# An antibody Fv against a DUF1653 domain

A site built from loops and short stretches of strand poses a mixed chemical problem. Hydrophobic side chains lie beside charges of both signs and exposed backbone, and a binder has to cover the first without stranding the polar groups. Here the target is a DUF1653 domain-containing protein from Actinomycetes, and the binder is an antibody Fv. All structures and binding outcomes below come from computation, not experiment.

Target sequence: MAIQSGAQGTEQVHSTSGAEQLPFRLGVYEHFTGNQYQVDGFGRLVFGDGEQENVGEQVVVYHALFTSPRYGEQAVWIRPVDNFTEEIVIDGRTVQRFRYVGEHPSDE

Starting Fv: VH: QVQLQESGPGLVKPSQTLSLTCSFSGFSGYSRLFPWGWIRQPSGKGLEWLAYIDYENYTLYNPSLKSRLTISKDTSKNQVSLKITSVTAADTAVYFCARQSAQRFGYWGQGTLVTVSS VL: DIQMTQSTSSLSASVGDRVTITCRASQRIRRELAWYQQKPGKAVKLLIYYASTLHSGVPSRFSGSGSGTDYTLTISSLQQEDFATYFCQQDEITPWTFGQGTKLEIK

Modelled complex:
Amino acid sequence: MAIQSGAQGTEQVHSTSGAEQLPFRLGVYEHFTGNQYQVDGFGRLVFGDGEQENVGEQVVVYHALFTSPRYGEQAVWIRPVDNFTEEIVIDGRTVQRFRYVGEHPSDE
Amino acid sequence: QVQLQESGPGLVKPSQTLSLTCSFSGFSGYSRLFPWGWIRQPSGKGLEWLAYIDYENYTLYNPSLKSRLTISKDTSKNQVSLKITSVTAADTAVYFCARQSAQRFGYWGQGTLVTVSS
Amino acid sequence: DIQMTQSTSSLSASVGDRVTITCRASQRIRRELAWYQQKPGKAVKLLIYYASTLHSGVPSRFSGSGSGTDYTLTISSLQQEDFATYFCQQDEITPWTFGQGTKLEIK
Repeated sequence: MAIQSGAQGTEQVHSTSGAEQLPFRLGVYEHFTGNQYQVDGFGRLVFGDGEQENVGEQVVVYHALFTSPRYGEQAVWIRPVDNFTEEIVIDGRTVQRFRYVGEHPSDE
Repeated sequence: QVQLQESGPGLVKPSQTLSLTCSFSGFSGYSRLFPWGWIRQPSGKGLEWLAYIDYENYTLYNPSLKSRLTISKDTSKNQVSLKITSVTAADTAVYFCARQSAQRFGYWGQGTLVTVSS
Repeated sequence: DIQMTQSTSSLSASVGDRVTITCRASQRIRRELAWYQQKPGKAVKLLIYYASTLHSGVPSRFSGSGSGTDYTLTISSLQQEDFATYFCQQDEITPWTFGQGTKLEIK
């Protein structure tokens, strides 16, 4: 019958209960090279040719909290979420590419 | 562990070119992405930033010495070099290399004294 | 250029003292301020960056504070190994510039 136990999708409804989850927390992050950035938001790459539209990987949008010698004041960057969140090995230690440091820049 | 060692001539005559080399070790693959710098300190005086080079060979120089400075990098030898042309007694100092953490100097060598004297 | 001023060139203290070293920038630097420790014959060590963040491996007795043009380094309980010269540095705008240094001497 249509309402029998095999049609119980309640477990699946639970997994889709509303607002989209952020890939990771907004805030201030420190790159392993020492610069700090504000994560502003997330998006998806979209690209296409002619009649096709392709939705690509999820990206993070962030801006520098420093004046770059090369790129100027408060440069805006994007990169894939997976790349932003990965761990790397540097100087014999495993570190986060970007380490969370707080919700907003220190100004107290 | 990251280790830095400056090497220089010790004594240089006025009007000559001062050449310095910084040798480094203990790097992983990602450590190549750090920039490098040179700083000097005249005897009993403060520190003066000289030059910057990043992993793409973009360079910056202190404007007060700009025309006399050249920074370069040889990644195959794990070396960063600084040249100062037309030296005078005012260039007598301890010279430091550093691996930069962004725009600040995270790891320093112990320094090498260079004296400019006839 | 941004000039960094450490108005005190020398400071005497005893082991266990609380010590404060000051640094003033000639213009606002958005907390782009670092502190360094220098001892004769030793490599200079980065202590503090972004005005108040401890560099890796730095003891918790060191702290930094300030904003705008006025910044401080504090050592909460001075140890024998803390007698050294301390420099501030702005990393807001090139040329990156240092204060003249404050020598901390044993009393």

Numbering runs sequentially along each chain, without an antibody scheme. Binder residues are marked heavy or light, and all others belong to the target. Each variant is compared with the parent sequence, meaning the best design so far.

## CDR-H2 and CDR-H1

In the starting model, heavy Glu56 in CDR-H2 forms a salt bridge with target Arg70, and heavy Glu56Asp shortens that side chain by a methylene. Predicted binding is essentially unchanged, so the parent sequence stays. The aspartate makes the same bridge, suggesting some latitude in the length of the acid.

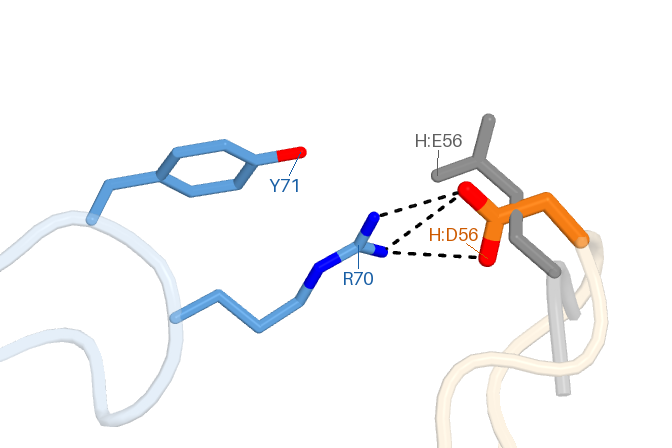
Heavy Glu56Asp, with the old side chain in gray, the new one in orange, and target Arg70 and Tyr71 in blue. These views use one predicted model apiece and draw its polar contacts as dashes; the text counts only contacts that most of the models share.

The next variant combines heavy Ser31Arg with heavy Tyr58Asp. The serine, in CDR-H1, grazes target Ile90 and Asp91, while the tyrosine, in CDR-H2, lies against Arg70. The pair is predicted to be severely damaging and is dropped. No reliable pose emerges, and this variant alone cannot assign the loss to either mutation.

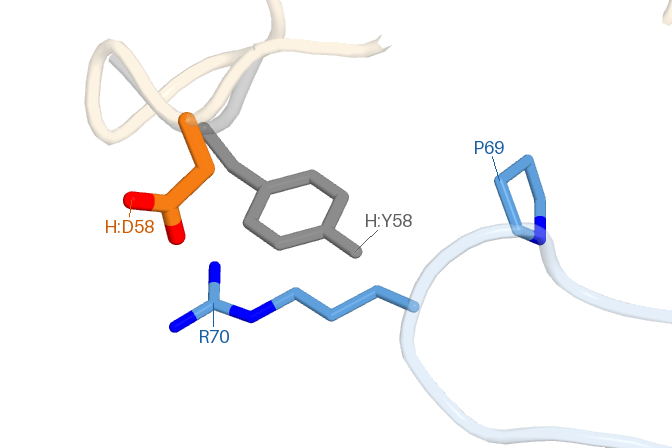
Heavy Tyr58Asp, laid onto the parent pose near target Pro69 and Arg70.

Heavy Phe34Gln puts an amide in place of a CDR-H1 ring that rests on target Phe32, Thr33 and Ile90. Predicted binding is greatly reduced, and the phenylalanine stays. The complex cannot be modelled with confidence, but glutamine is probably a poor cover for this largely nonpolar patch.

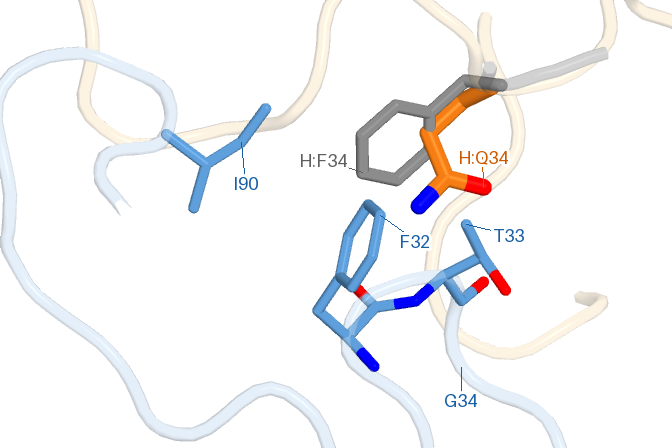
Heavy Phe34Gln, superposed on the parent pose with target Phe32, Thr33, Gly34 and Ile90.

## CDR-H3 and the target's aromatic patches

In CDR-H3, heavy Gln100Ser comes together with heavy Ala102Gly. The glutamine has no persistent target contact. The alanine makes a backbone-to-backbone hydrogen bond with Thr33 and sits against Gly34 and Asn35. This variant is a better predicted binder and becomes the parent sequence.

The glycine keeps the hydrogen bond without the packing, and the serine brushes Thr33. Target Thr67 also gains hydrogen bonds from light Glu92 and, through its backbone, from heavy Gln103. Smaller side chains may let the loop settle more comfortably, though neither mutation can be credited separately.

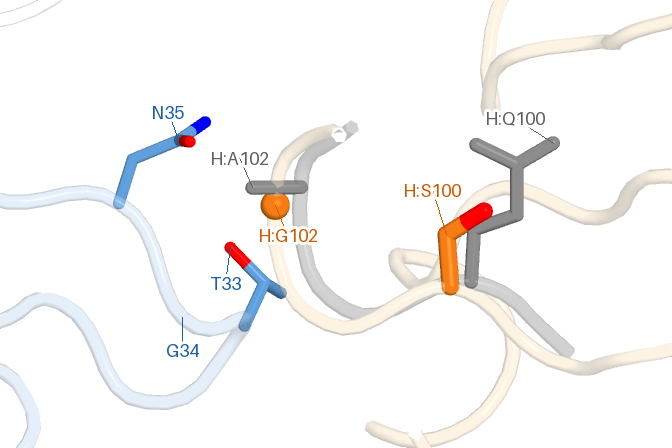
Heavy Gln100Ser and Ala102Gly beside target Thr33, Gly34 and Asn35.

Heavy Tyr30His changes a CDR-H1 ring that contacts target Phe32, Ile88 and Ile90. It is predicted to be tolerated, with no clear gain, and is not kept. Histidine holds Phe32 and Ile88 but gives up Ile90, while light Tyr50 now meets Gln36 and light Ser67 meets Glu108. These changes may roughly cancel.

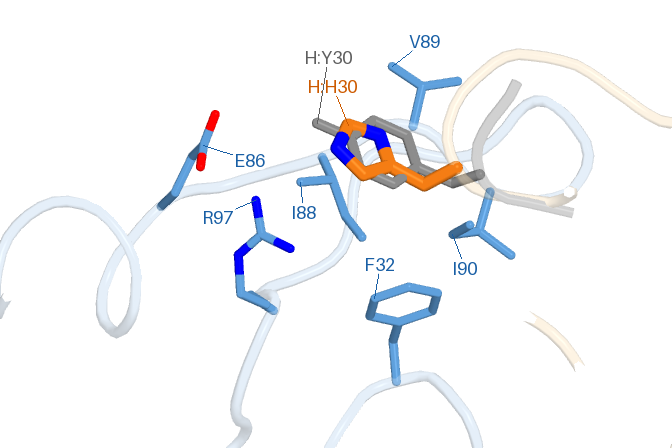
Heavy Tyr30His among target Phe32, Glu86, Ile88, Val89, Ile90 and Arg97.

In CDR-L1, light Glu32 lies against target Phe66. The mutation light Glu32Phe is predicted to strengthen binding and is carried forward. The new ring contacts the same phenylalanine, light Arg30 picks up packing against Glu108, and light Glu92 loses its hydrogen bond to Thr67. An aromatic neighbor probably suits Phe66 better than a carboxylate, which is costly to shield from water.

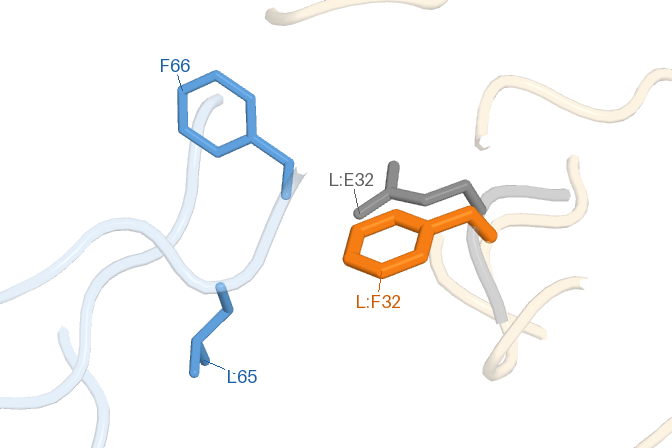
Light Glu32Phe next to target Leu65 and Phe66.

## Across the heavy-chain face

Heavy Gly26His and heavy Asp54Tyr are made together. The glycine has no regular partner on the target, whereas the CDR-H2 aspartate forms a salt bridge with Arg70. The result is a far poorer predicted binder, and neither mutation is retained. There is no trustworthy pose to inspect. Replacing the bridging acid with a bulky ring is the more obvious suspect, but the histidine cannot be cleared.

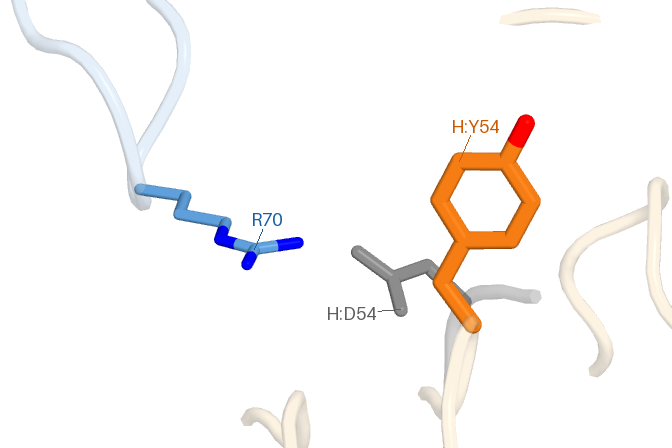
Heavy Asp54Tyr, placed on the parent pose beside target Arg70.

Heavy Gly102Ile adds a branched side chain where the CDR-H3 backbone hydrogen-bonds to that of target Thr33. This is predicted to weaken binding drastically, so the glycine remains. The Fv finds no well-defined placement. Since alanine and glycine both support that bond, the likely problem is that isoleucine is too large for such a close approach.

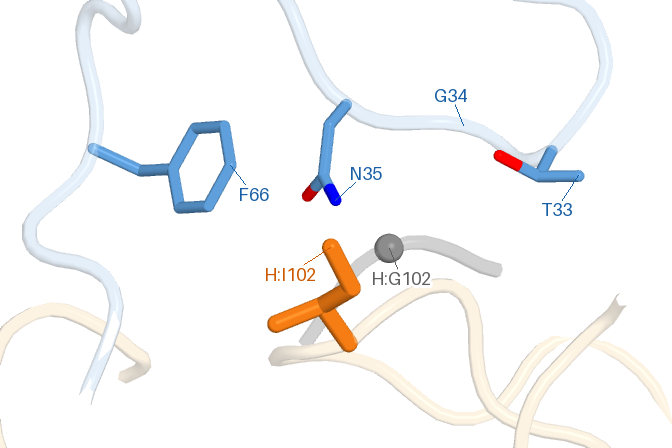
Heavy Gly102Ile, overlaid on the parent pose with target Thr33, Gly34, Asn35 and Phe66.

Heavy Tyr58Arg exchanges the ring lying against target Arg70 for a positive charge. Predicted binding is sharply reduced, and the variant is set aside. The Fv adopts a different pose, in which the new arginine makes no lasting target contact. Lost ring packing and repulsion from Arg70 could both contribute.

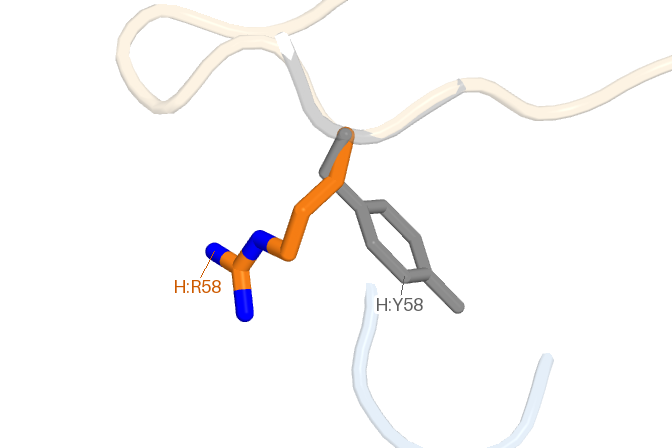
Heavy Tyr58Arg, with the parent binder laid onto the new pose and no target residue close enough to draw.

Heavy Ser31Arg now appears alone, at the serine that skims target Ile90 and Asp91. It is predicted to be highly damaging and is not adopted. No convincing complex is obtained, so crowding is only an inference, but the nearby aspartate evidently does not make arginine welcome. This mutation could account for the earlier loss in combination with heavy Tyr58Asp, although that does not show the aspartate was harmless.

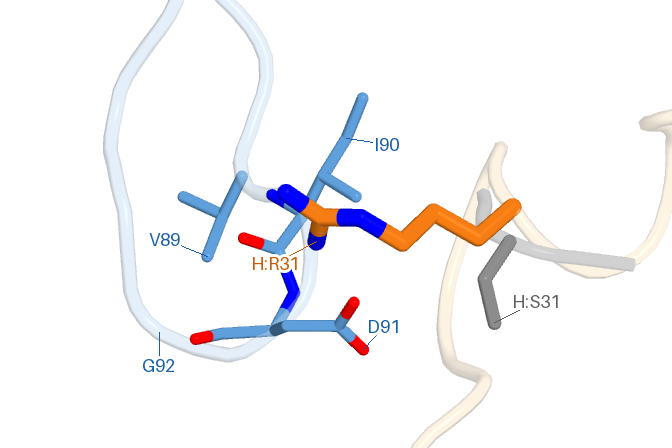
Heavy Ser31Arg, set onto the parent pose by target Val89, Ile90, Asp91 and Gly92.

Heavy Tyr58Glu places an acid where the tyrosine meets target Arg70. This is a poorer predicted binder, and the parent sequence stands. The glutamate does lie against Arg70 and form a salt bridge, and heavy Glu56 gains packing and a hydrogen bond with Tyr71. However, heavy Asp54 loses its own bridge to Arg70, and heavy Gln103 and light Arg30 lose their hydrogen bonds to Thr67. The added acid may simply compete for an arginine that already has partners. With either charge disfavored here, the neutral ring seems the better fit.

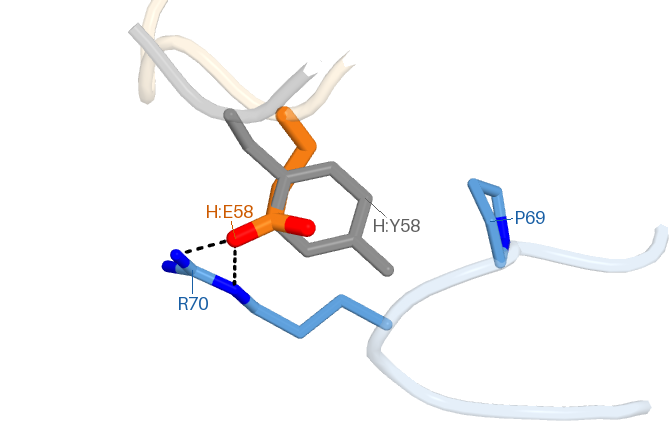
Heavy Tyr58Glu alongside target Pro69 and Arg70.

## The rim of the interface

Light Arg31Tyr alters a CDR-L1 residue that only just reaches target Asp107 in the parent. Predicted binding is much reduced, so the arginine is kept. The tyrosine settles against Pro105, light Tyr50 engages Gln36, and the backbone of heavy Ser28 hydrogen-bonds to Asp91. Meanwhile, the Thr67 hydrogen bonds from heavy Gln103 and light Arg30 disappear again, as does the contact between light Arg30 and Glu108. Those losses may matter, as may removing a positive charge near the target's acidic C-terminus.

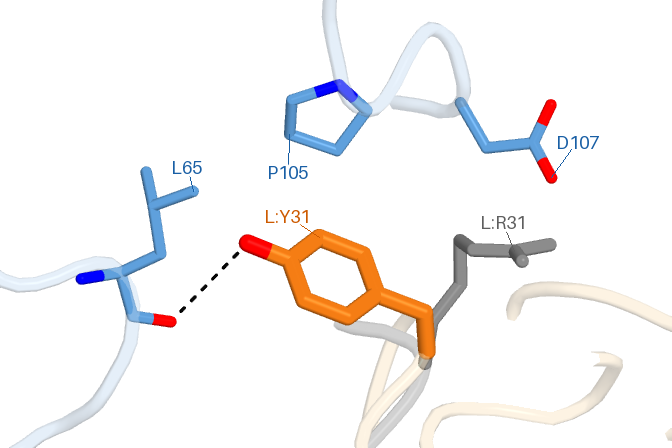
Light Arg31Tyr with target Leu65, Pro105 and Asp107.

Heavy Gly26Arg adds a long side chain at a CDR-H1 position with no stable target contact. It is predicted to be tolerated but is not taken forward. The arginine finds no partner either, and light Arg30 slips off Glu108. This tolerance points toward heavy Asp54Tyr as the trouble in the earlier pair, although arginine is an imperfect stand-in for histidine.

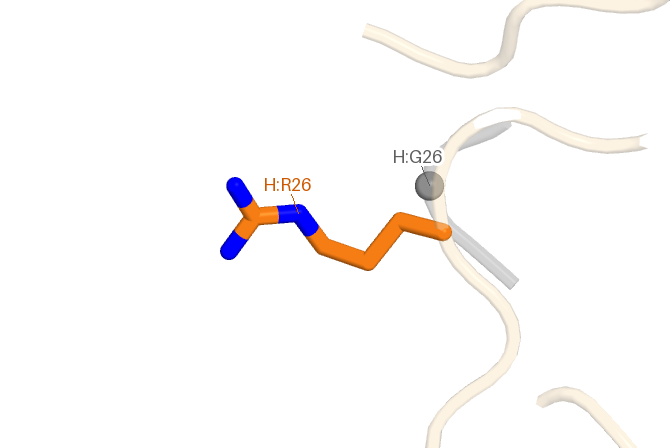
Heavy Gly26Arg, with no target residue near enough to be shown.

In CDR-L3, light Thr94 rests against target Pro69. With light Thr94Met, predicted binding is about unchanged, and the threonine stays. Methionine touches the same proline, so its extra length apparently adds little.

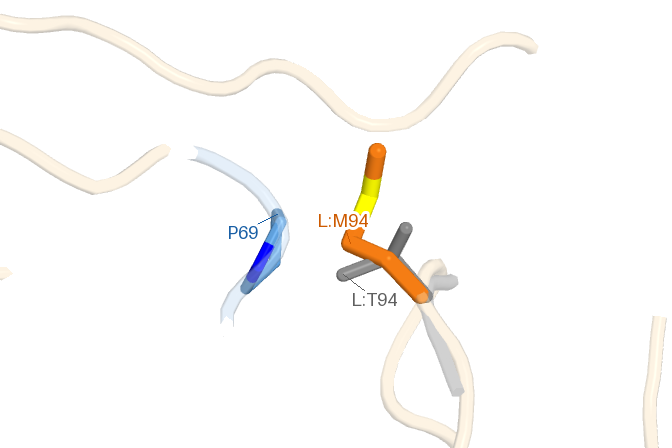
Light Thr94Met beside target Pro69.

## CDR-H3 at target Thr33 and Gly34

Heavy Ser101Gln lengthens a residue in glancing contact with target Thr33 and Gly34. The variant is neither a clearly better nor a poorer predicted binder, leaving the parent sequence in place. Glutamine lies against Gly34 and hydrogen-bonds to the backbone of Phe32, while light Arg30 loses its Glu108 contact. The new bond may only repay the cost of desolvating the amide.

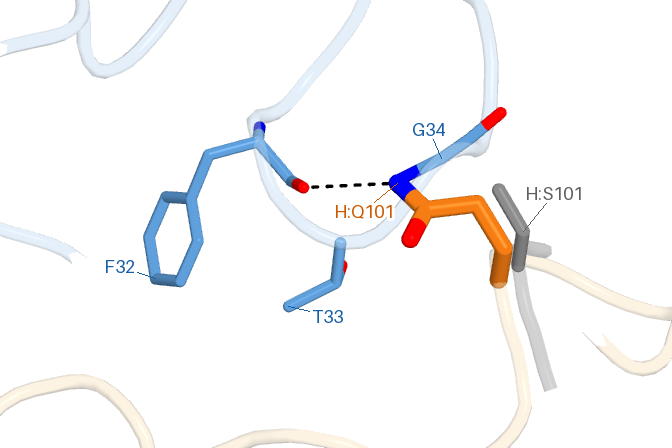
Heavy Ser101Gln near target Phe32, Thr33 and Gly34.

Heavy Ser101Phe replaces the same lightly engaged serine with an aromatic ring. The mutation is predicted to be advantageous and joins the parent sequence. The ring covers target Thr33 and Gly34. Elsewhere, Asp91 gains packing from heavy Val2 and a hydrogen bond from heavy Ser31, and light Arg28 forms a salt bridge with Glu108. A flat ring plausibly suits the backbone left exposed at a glycine, though the more distant contacts may share in the gain.

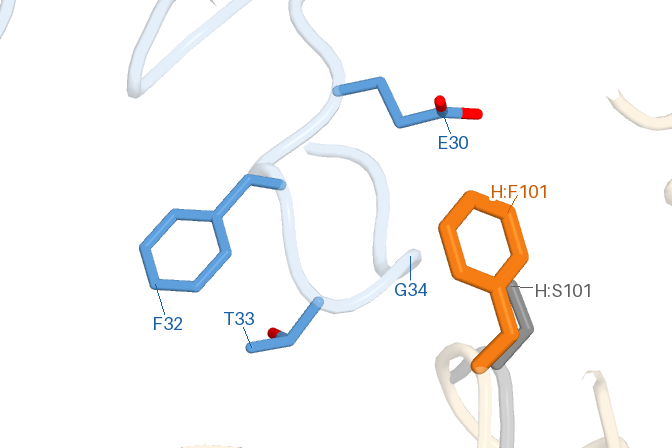
Heavy Ser101Phe with target Glu30, Phe32, Thr33 and Gly34.

## The interface as a whole

The best design of the series carries heavy Gln100Ser, Ser101Phe and Ala102Gly, together with light Glu32Phe. It is a far better predicted binder than the starting Fv, and its interface is modelled with confidence.

Final Fv: VH: QVQLQESGPGLVKPSQTLSLTCSFSGFSGYSRLFPWGWIRQPSGKGLEWLAYIDYENYTLYNPSLKSRLTISKDTSKNQVSLKITSVTAADTAVYFCARSFGQRFGYWGQGTLVTVSS VL: DIQMTQSTSSLSASVGDRVTITCRASQRIRRFLAWYQQKPGKAVKLLIYYASTLHSGVPSRFSGSGSGTDYTLTISSLQQEDFATYFCQQDEITPWTFGQGTKLEIK

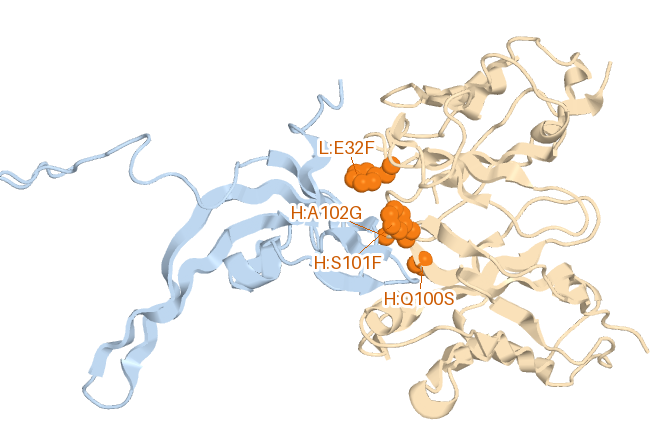
The whole final complex, with the target in pale blue, the binder in pale orange and the side chains that differ from the start as orange spheres.

The predictions favor aromatic cover for the target's nonpolar surfaces: heavy Phe34 on Phe32, Thr33 and Ile90, heavy Phe101 over Thr33 and Gly34, and light Phe32 against Phe66. Heavy position 30 accepts tyrosine or histidine. Heavy position 102 is best kept small for its backbone bond to Thr33, with glycine favored in combination with heavy Ser100.

Around target Arg70, the preferred arrangement is heavy Asp54, either acid at heavy position 56, and the ring of heavy Tyr58. The models also favor keeping the CDR-L1 arginines near the acidic C-terminus, along with the hydrogen bonds from heavy Gln103 and light Arg30 to Thr67. Heavy position 26 and light position 94 appear more permissive.

They argue against bulk at heavy position 102, arginine at heavy 31, glutamine at heavy 34, a charge at heavy 58 and tyrosine at light 31. On this surface, a new contact is not expected to help if it displaces the polar network already in place.